User: The target is a gammaproteobacterial quercetin 2,3-dioxygenase C-terminal cupin domain-containing protein: MEDKQQIRVWAGERKLLPIGKSPVHYHFHCLMGEGYLRIMSSAQRQLVKQGDEFTIMVGDIATLTGKQTMLVELKN

The starting antibody Fv is: VH: EVQLQQSGAELVKAGASVKLSCPASGLSLTLSFFHWVKQRPEQGLEWIGRIYTKNNITKFDPKFQGKATITADTSSNTAYLQLSSLTSEDTAVYYCARQLYIFSGYWGQGTTLTVSS VL: DIQMTQSSSSFSVSLGDRVTITCKATEDILKVVAWYQQKPGSAPRLLISGFYKLETGVPSRFSGSGSGKDYTLSITSLQTEDVATYYCQQFLSETATFGGGTKLEIK

A model of the two together, with the target as the first chain:
Amino acid sequence: MEDKQQIRVWAGERKLLPIGKSPVHYHFHCLMGEGYLRIMSSAQRQLVKQGDEFTIMVGDIATLTGKQTMLVELKN
Amino acid sequence: EVQLQQSGAELVKAGASVKLSCPASGLSLTLSFFHWVKQRPEQGLEWIGRIYTKNNITKFDPKFQGKATITADTSSNTAYLQLSSLTSEDTAVYYCARQLYIFSGYWGQGTTLTVSS
Amino acid sequence: DIQMTQSSSSFSVSLGDRVTITCKATEDILKVVAWYQQKPGSAPRLLISGFYKLETGVPSRFSGSGSGKDYTLSITSLQTEDVATYYCQQFLSETATFGGGTKLEIK
């Protein structure tokens, strides 16, 4: 059964994304707004905009910081 | 069984460099965060930096920028800490630690480094 | 960058006491905090991982709590083997900084 979860990140808010447990990586889709994605395993933060998709590997730490209020959907 | 079996004690002259090793067994380093931690005699723990072994991206506490280099060799399953331009302030025990999920759960026994003048 | 402060460097405690050790972050760390025990001559031991998960083999008298910037390690009914130094560490930011440590000493 597919579990779709929507996560709102207000402008200026920093929110921790769900942390994947083995063996599941988490896939996300930005439905609206934009913000900065920071993943512990990555060198630099990444701008995420409406329509973008990204993946958080199992066990990684990731946060979103809203530049504009964002709505992001967990697509697993 | 997971073990981080750090190299033995080192006595090194001031001004020199040293490379400390942390071979791991029972655990692959290929998809891990690996951390180095300094502890001076009778002092607290200081985080030096980490490496993510999948892409070899490192991060350091600003205090150790230019002092420390962290590498990993997945073929030998070993992480390394190199310290340059050694001074008496580098005399400490150095721990390696592997991050279990989002926290460091496996620790080496520590390597004592003594810097002589 | 996020700094962690443990306001007490040491406590004098008695067997059976409830002990509370605190750690304060300079920013909200979203419960991404770990607690370690270290005895003299030994490497640190992970007691409590993120979201207050007690690690395997750690006695149930240890617990973590807190949110935002303020975090607590509690020990109920202190035992002699709990005499050690305790550190918090945050893993949320680019650096994974430690608190300064809190040493427990038996009266």

Where do they meet?

Advisor: The heavy chain covers the target's Met40 to Ala43 and reaches Ile19 and Ile61; the light chain meets Arg14, Leu16, Ile19 and Arg38. H: and L: mark antibody residues, numbered sequentially along each chain; target residues have no prefix. All structures and binding changes here come from computational prediction, not measurement.

User: H:Phe33 rests on Met40 and Ser41, H:Asn55 hydrogen-bonds to Ser41's backbone, and L:Phe51 touches Leu16 and Ile19. Is combining H:Phe33Leu, H:Asn55Gly and L:Phe51Leu an upgrade?

Advisor: No, a predicted downgrade, with no reliable placement. Losing two rings and a hydrogen-bonding amide may weaken the fit, but their effects cannot be separated.

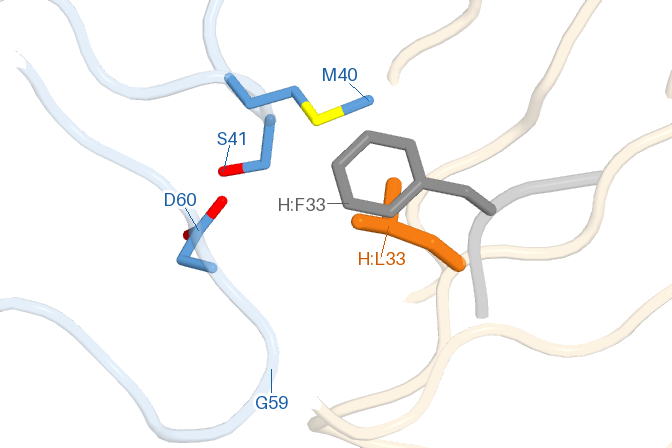
H:Phe33Leu near Met40, Ser41, Gly59 and Asp60, with the old side chain gray, the new orange and the target blue. The close-ups each come from a single predicted structure, whose polar contacts are dashed; some don't hold up in repeat predictions, and the text doesn't count them.

User: L:Val32 contacts Leu16. Is L:Val32Phe an upgrade over the starting design?

Advisor: No, it's a large predicted downgrade. The binding position becomes uncertain; perhaps the ring needs more room than Leu16 leaves.

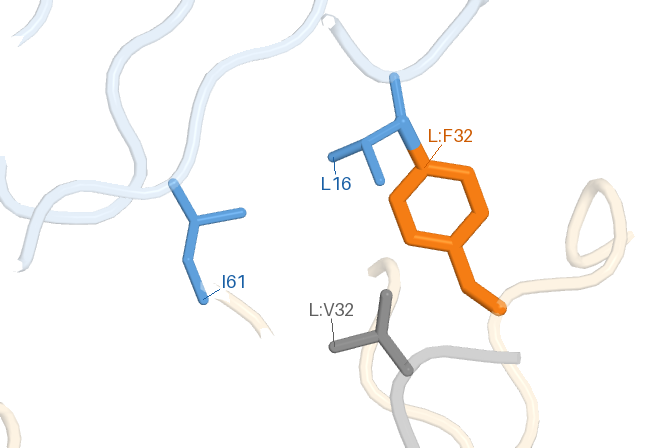
L:Val32Phe beside Leu16 and Ile61.

User: At that same Leu16 contact, which way does affinity move with L:Val32Trp?

Advisor: Sharply downward in the prediction, again without a dependable arrangement. Both aromatics fare badly, suggesting limited space.

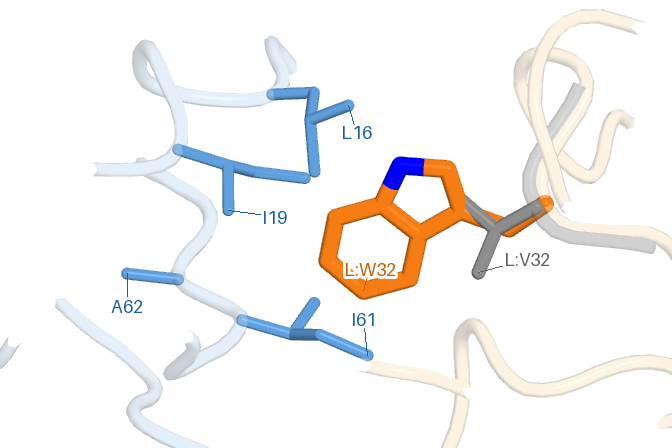
L:Val32Trp overlaid near Leu16, Ile19 and Ile61.

User: H:Ile57 lies against Ser42 and Ala43. Does the H:Ile57Met mutant bind less or more avidly?

Advisor: Less avidly, as modelled. Its contacts are uncertain, but the longer, flexible methionine may sit poorly against these small residues.

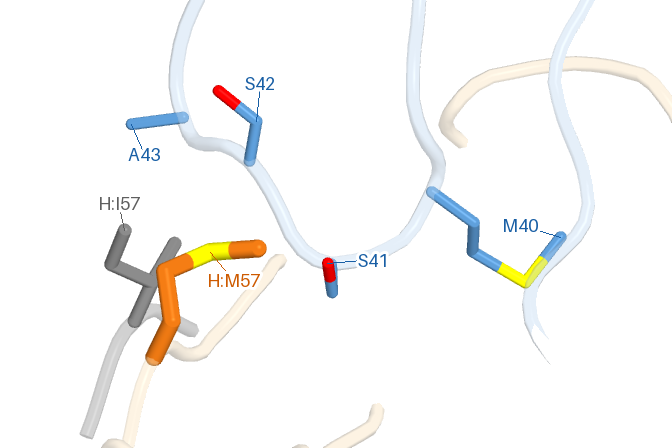
H:Ile57Met near Met40 to Ala43.

User: H:Phe103 has no consistent target contact. Would H:Phe103Tyr make a stronger or weaker candidate?

Advisor: Stronger by prediction, making it the best design so far. The tyrosine also lacks consistent contact, but H:Leu31 gains Met57, H:Tyr101 gains Gly59 and L:Leu30 gains Arg14, while L:Val32 loses Leu16. The added hydroxyl may act indirectly, by repositioning the loop.

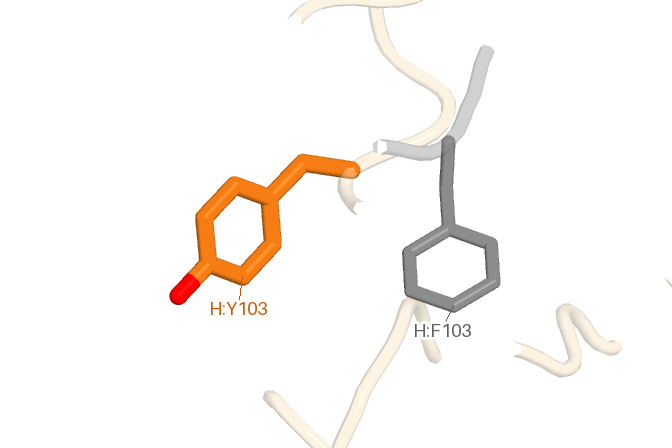
H:Phe103Tyr in an overlay, with no target residue close enough to draw.

User: H:Ile102 now touches Leu16. Is binding preserved, improved or reduced following H:Ile102Thr?

Advisor: Reduced, the prediction says. Threonine meets Ile61 instead, and L:Val32 replaces L:Phe51 against Leu16. A smaller, polar side chain probably covers this greasy patch less well.

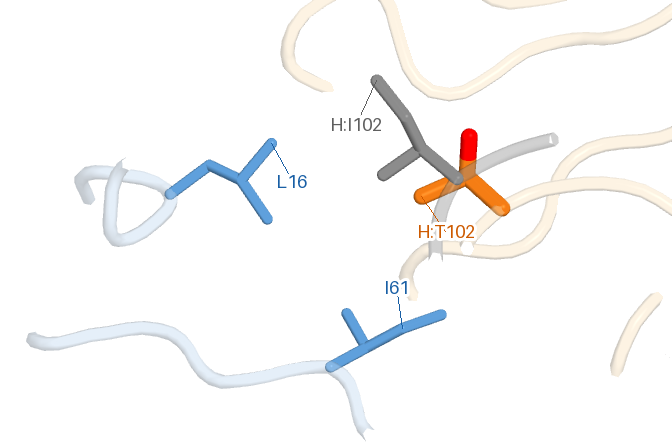
H:Ile102Thr beside Leu16 and Ile61.

User: H:Lys54 contacts Met57, H:Ile57 contacts Ser42, and H:Gln99 grazes Ile61. Is combining H:Lys54Tyr, H:Ile57Asn and H:Gln99Ile an upgrade?

Advisor: No, a computed downgrade. Tyrosine keeps Met57, asparagine only brushes Ser41, and isoleucine finds no lasting partner. H:Leu31 loses Met57, and L:Lys53 approaches the like-charged Lys21. Repulsion may contribute, but no single mutation can be blamed.

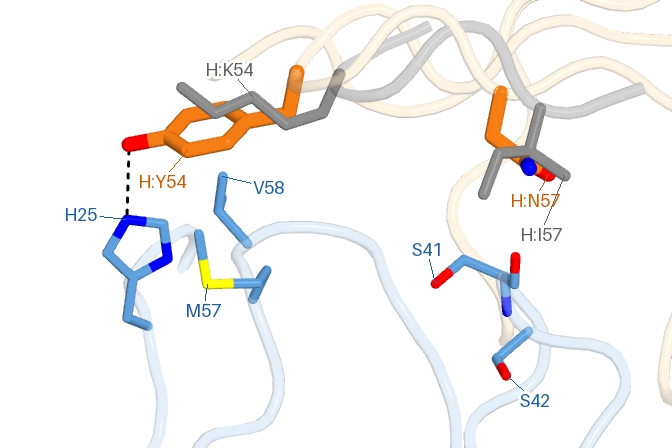
H:Lys54Tyr and H:Ile57Asn near Ser41, Ser42 and Met57.

User: H:Tyr52 sits against Ser41. Is H:Tyr52Leu an upgrade over the best design so far?

Advisor: No, a predicted sideways move, so tyrosine stays. Leucine keeps the Ser41 contact, though H:Ile57 loses Ser42. Nonpolar bulk seems sufficient here, even without a ring.

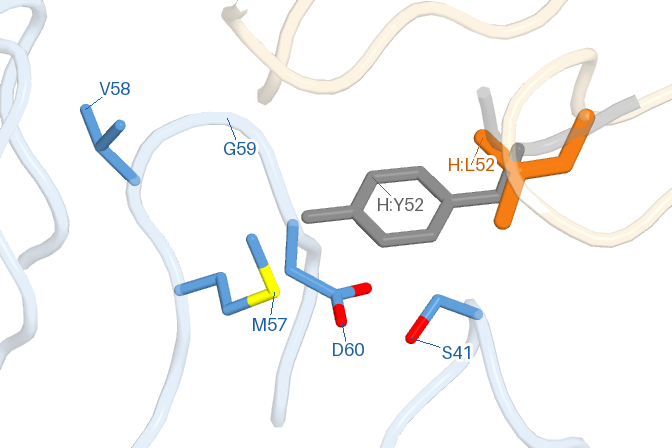
H:Tyr52Leu near Ser41, Met57 and Asp60.

User: H:Tyr101 touches Leu16, Ile19 and Gly59, hydrogen-bonds to Leu17's backbone, and bonds backbone to backbone with Gly59. Which way does affinity move with H:Tyr101Gly?

Advisor: Upward, as computed, and this becomes the best design so far. Of those contacts only the backbone bond to Gly59 survives, while L:Val32 regains Leu16. Glycine's flexibility and small size may let the loop settle better, outweighing the lost ring.

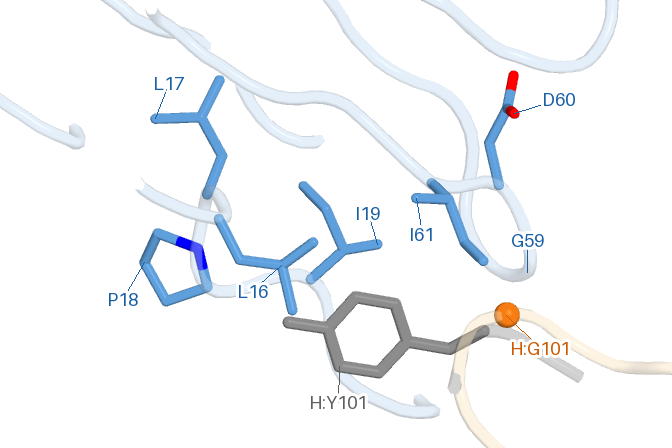
H:Tyr101Gly near Leu16, Leu17, Ile19 and Gly59.

User: H:Tyr52 still contacts Ser41. Does the H:Tyr52Gln mutant bind less or more avidly?

Advisor: Far less avidly, by prediction. Glutamine hardly reaches Ser41, H:Asn55 loses its hydrogen bond there, and the H:Phe33 contact with Met40 and the H:Leu31 contact with Met57 disappear, despite new contacts at Gly59. Since leucine was tolerated, nonpolar packing here probably supports the neighboring interactions.

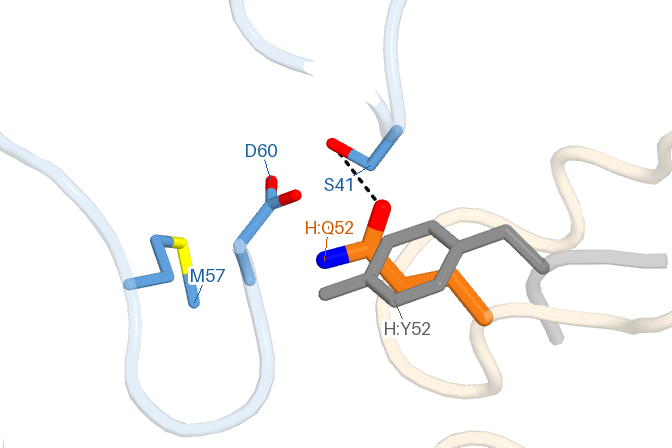
H:Tyr52Gln near Ser41, Met57 and Asp60.

User: H:Ile57 touches Ser42, H:Gln99 skims Ile61, and H:Leu100 rests on Gly59. Would H:Ile57Asn, H:Gln99Thr and H:Leu100Phe together make a stronger or weaker candidate?

Advisor: Much weaker, the model suggests. No trustworthy arrangement emerges, so contacts cannot explain the drop.

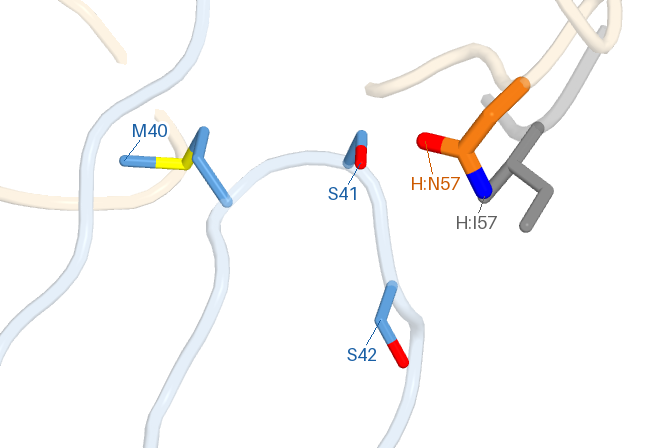
H:Ile57Asn beside Met40, Ser41 and Ser42.

User: H:Gly105 makes no regular target contact. Is binding preserved, improved or reduced following H:Gly105Ala?

Advisor: Preserved, as modelled, and glycine stays. Alanine also makes none, so its methyl group probably matters little.

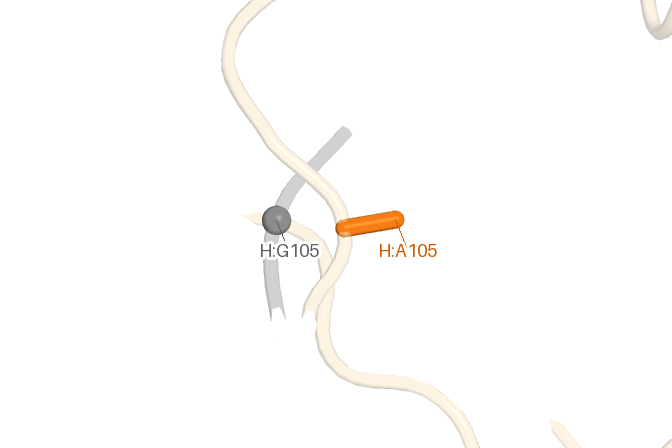
H:Gly105Ala, with no target residue close enough to draw.

User: H:Gly101 bonds to Gly59 through the backbone. Is H:Gly101Ile an upgrade?

Advisor: No, a large predicted downgrade, with no secure placement. Tyrosine managed that bond, so size alone is an unlikely cause; isoleucine's branching next to the backbone may restrict the loop.

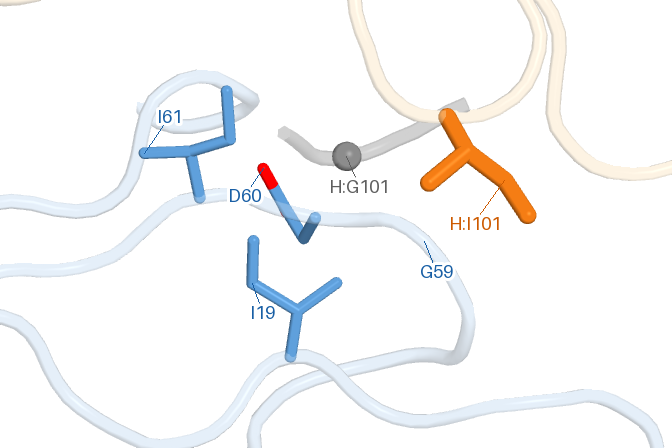
H:Gly101Ile near Ile19, Gly59 and Ile61.

User: H:Lys54 grazes Met57, H:Ile57 touches Ser42, and H:Leu100 touches Gly59. Is combining H:Lys54Tyr, H:Ile57Asn and H:Leu100Phe an upgrade over the best design so far?

Advisor: Yes, a predicted upgrade, and all three carry forward. Tyrosine settles against Met57, asparagine contacts Ser41 and Ser42, and phenylalanine spans Val58 and Gly59, though L:Asp28 loses a hydrogen bond to Arg14. The rings plausibly cover more nonpolar surface, while asparagine suits the polar serines. Both earlier mutants containing H:Ile57Asn also replaced H:Gln99, hinting that this glutamine matters, though neither isolates it.

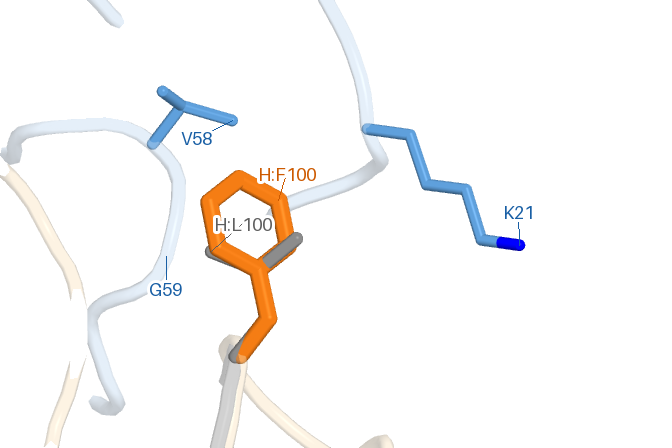
H:Leu100Phe near Lys21, Val58 and Gly59.

User: H:Leu29 has no stable target contact, H:Phe33 meets Met40, Ser41 and Asp60, and H:Phe100 covers Val58 and Gly59. Which way does affinity move with H:Leu29Phe, H:Phe33Leu and H:Phe100Leu?

Advisor: Downward in the prediction. H:Phe29 finds no steady partner, H:Leu33 merely brushes Gly59, and H:Leu100 keeps only Gly59. L:Leu30 also loses Leu16, and L:Phe91 loses Ile61. The leucines probably cover too little surface, though the three mutations are confounded.

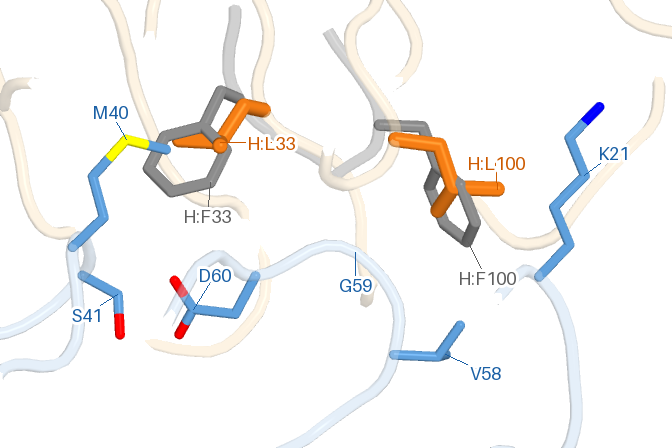
H:Phe33Leu and H:Phe100Leu near Met40, Ser41, Val58 and Gly59.

User: H:Tyr52 contacts Ser41, H:Gln99 grazes Ile61, and H:Gly101 bonds to Gly59. With H:Tyr52Leu, H:Gln99Leu and H:Gly101Leu, does the mutant bind less or more avidly?

Advisor: Much less avidly, as computed, with no convincing placement. H:Tyr52Leu alone was neutral earlier, so suspicion falls on the other two.

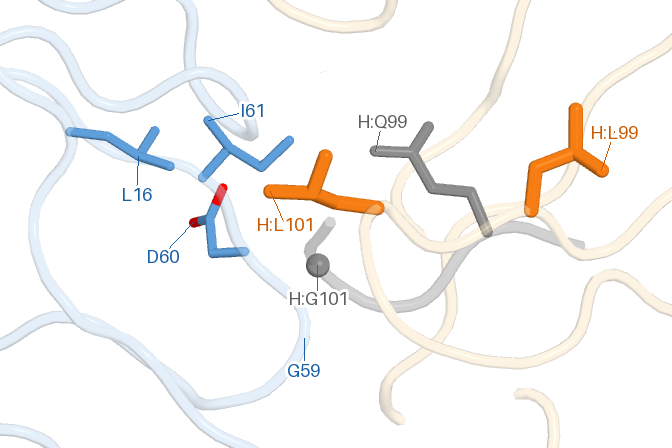
H:Gly101Leu and H:Gln99Leu overlaid near Leu16, Gly59 and Ile61.

User: Which design is best overall?

Advisor: The one carrying H:Lys54Tyr, H:Ile57Asn, H:Leu100Phe, H:Tyr101Gly and H:Phe103Tyr: VH: EVQLQQSGAELVKAGASVKLSCPASGLSLTLSFFHWVKQRPEQGLEWIGRIYTYNNNTKFDPKFQGKATITADTSSNTAYLQLSSLTSEDTAVYYCARQFGIYSGYWGQGTTLTVSS VL: DIQMTQSSSSFSVSLGDRVTITCKATEDILKVVAWYQQKPGSAPRLLISGFYKLETGVPSRFSGSGSGKDYTLSITSLQTEDVATYYCQQFLSETATFGGGTKLEIK

Its predicted binding is far better than the start's, with moderate confidence in the interface.

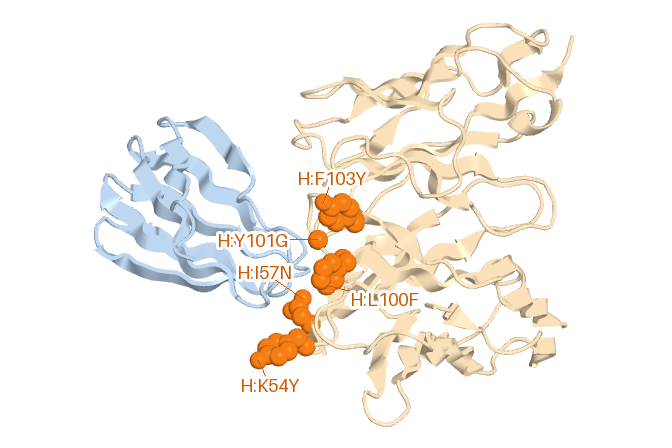
The final complex, target pale blue and binder pale orange, with changed side chains as orange spheres.

User: What does this target want from a binder?

Advisor: Around Met40 to Ser42, the predictions favor aromatic H:Phe33, tyrosine or leucine at H:52, and hydrogen bonds from H:Arg50 and H:Asn55 to the target's backbone. Along Met57 to Gly59, they favor glycine at H:101 for backbone pairing, and rings at H:54 and H:100, supported only as a set with H:Asn57. H:Tyr103, which ends up against Lys21, is preferred over phenylalanine.

Leu16 and Ile61 take nonpolar partners, including compact L:Val32 and H:Ile102, while L:Glu94 forms a salt bridge with Arg38. The predictions disfavor aromatics at L:32, glutamine at H:52, methionine at H:57, isoleucine at H:101, threonine at H:102 and, more tentatively, replacing H:Gln99.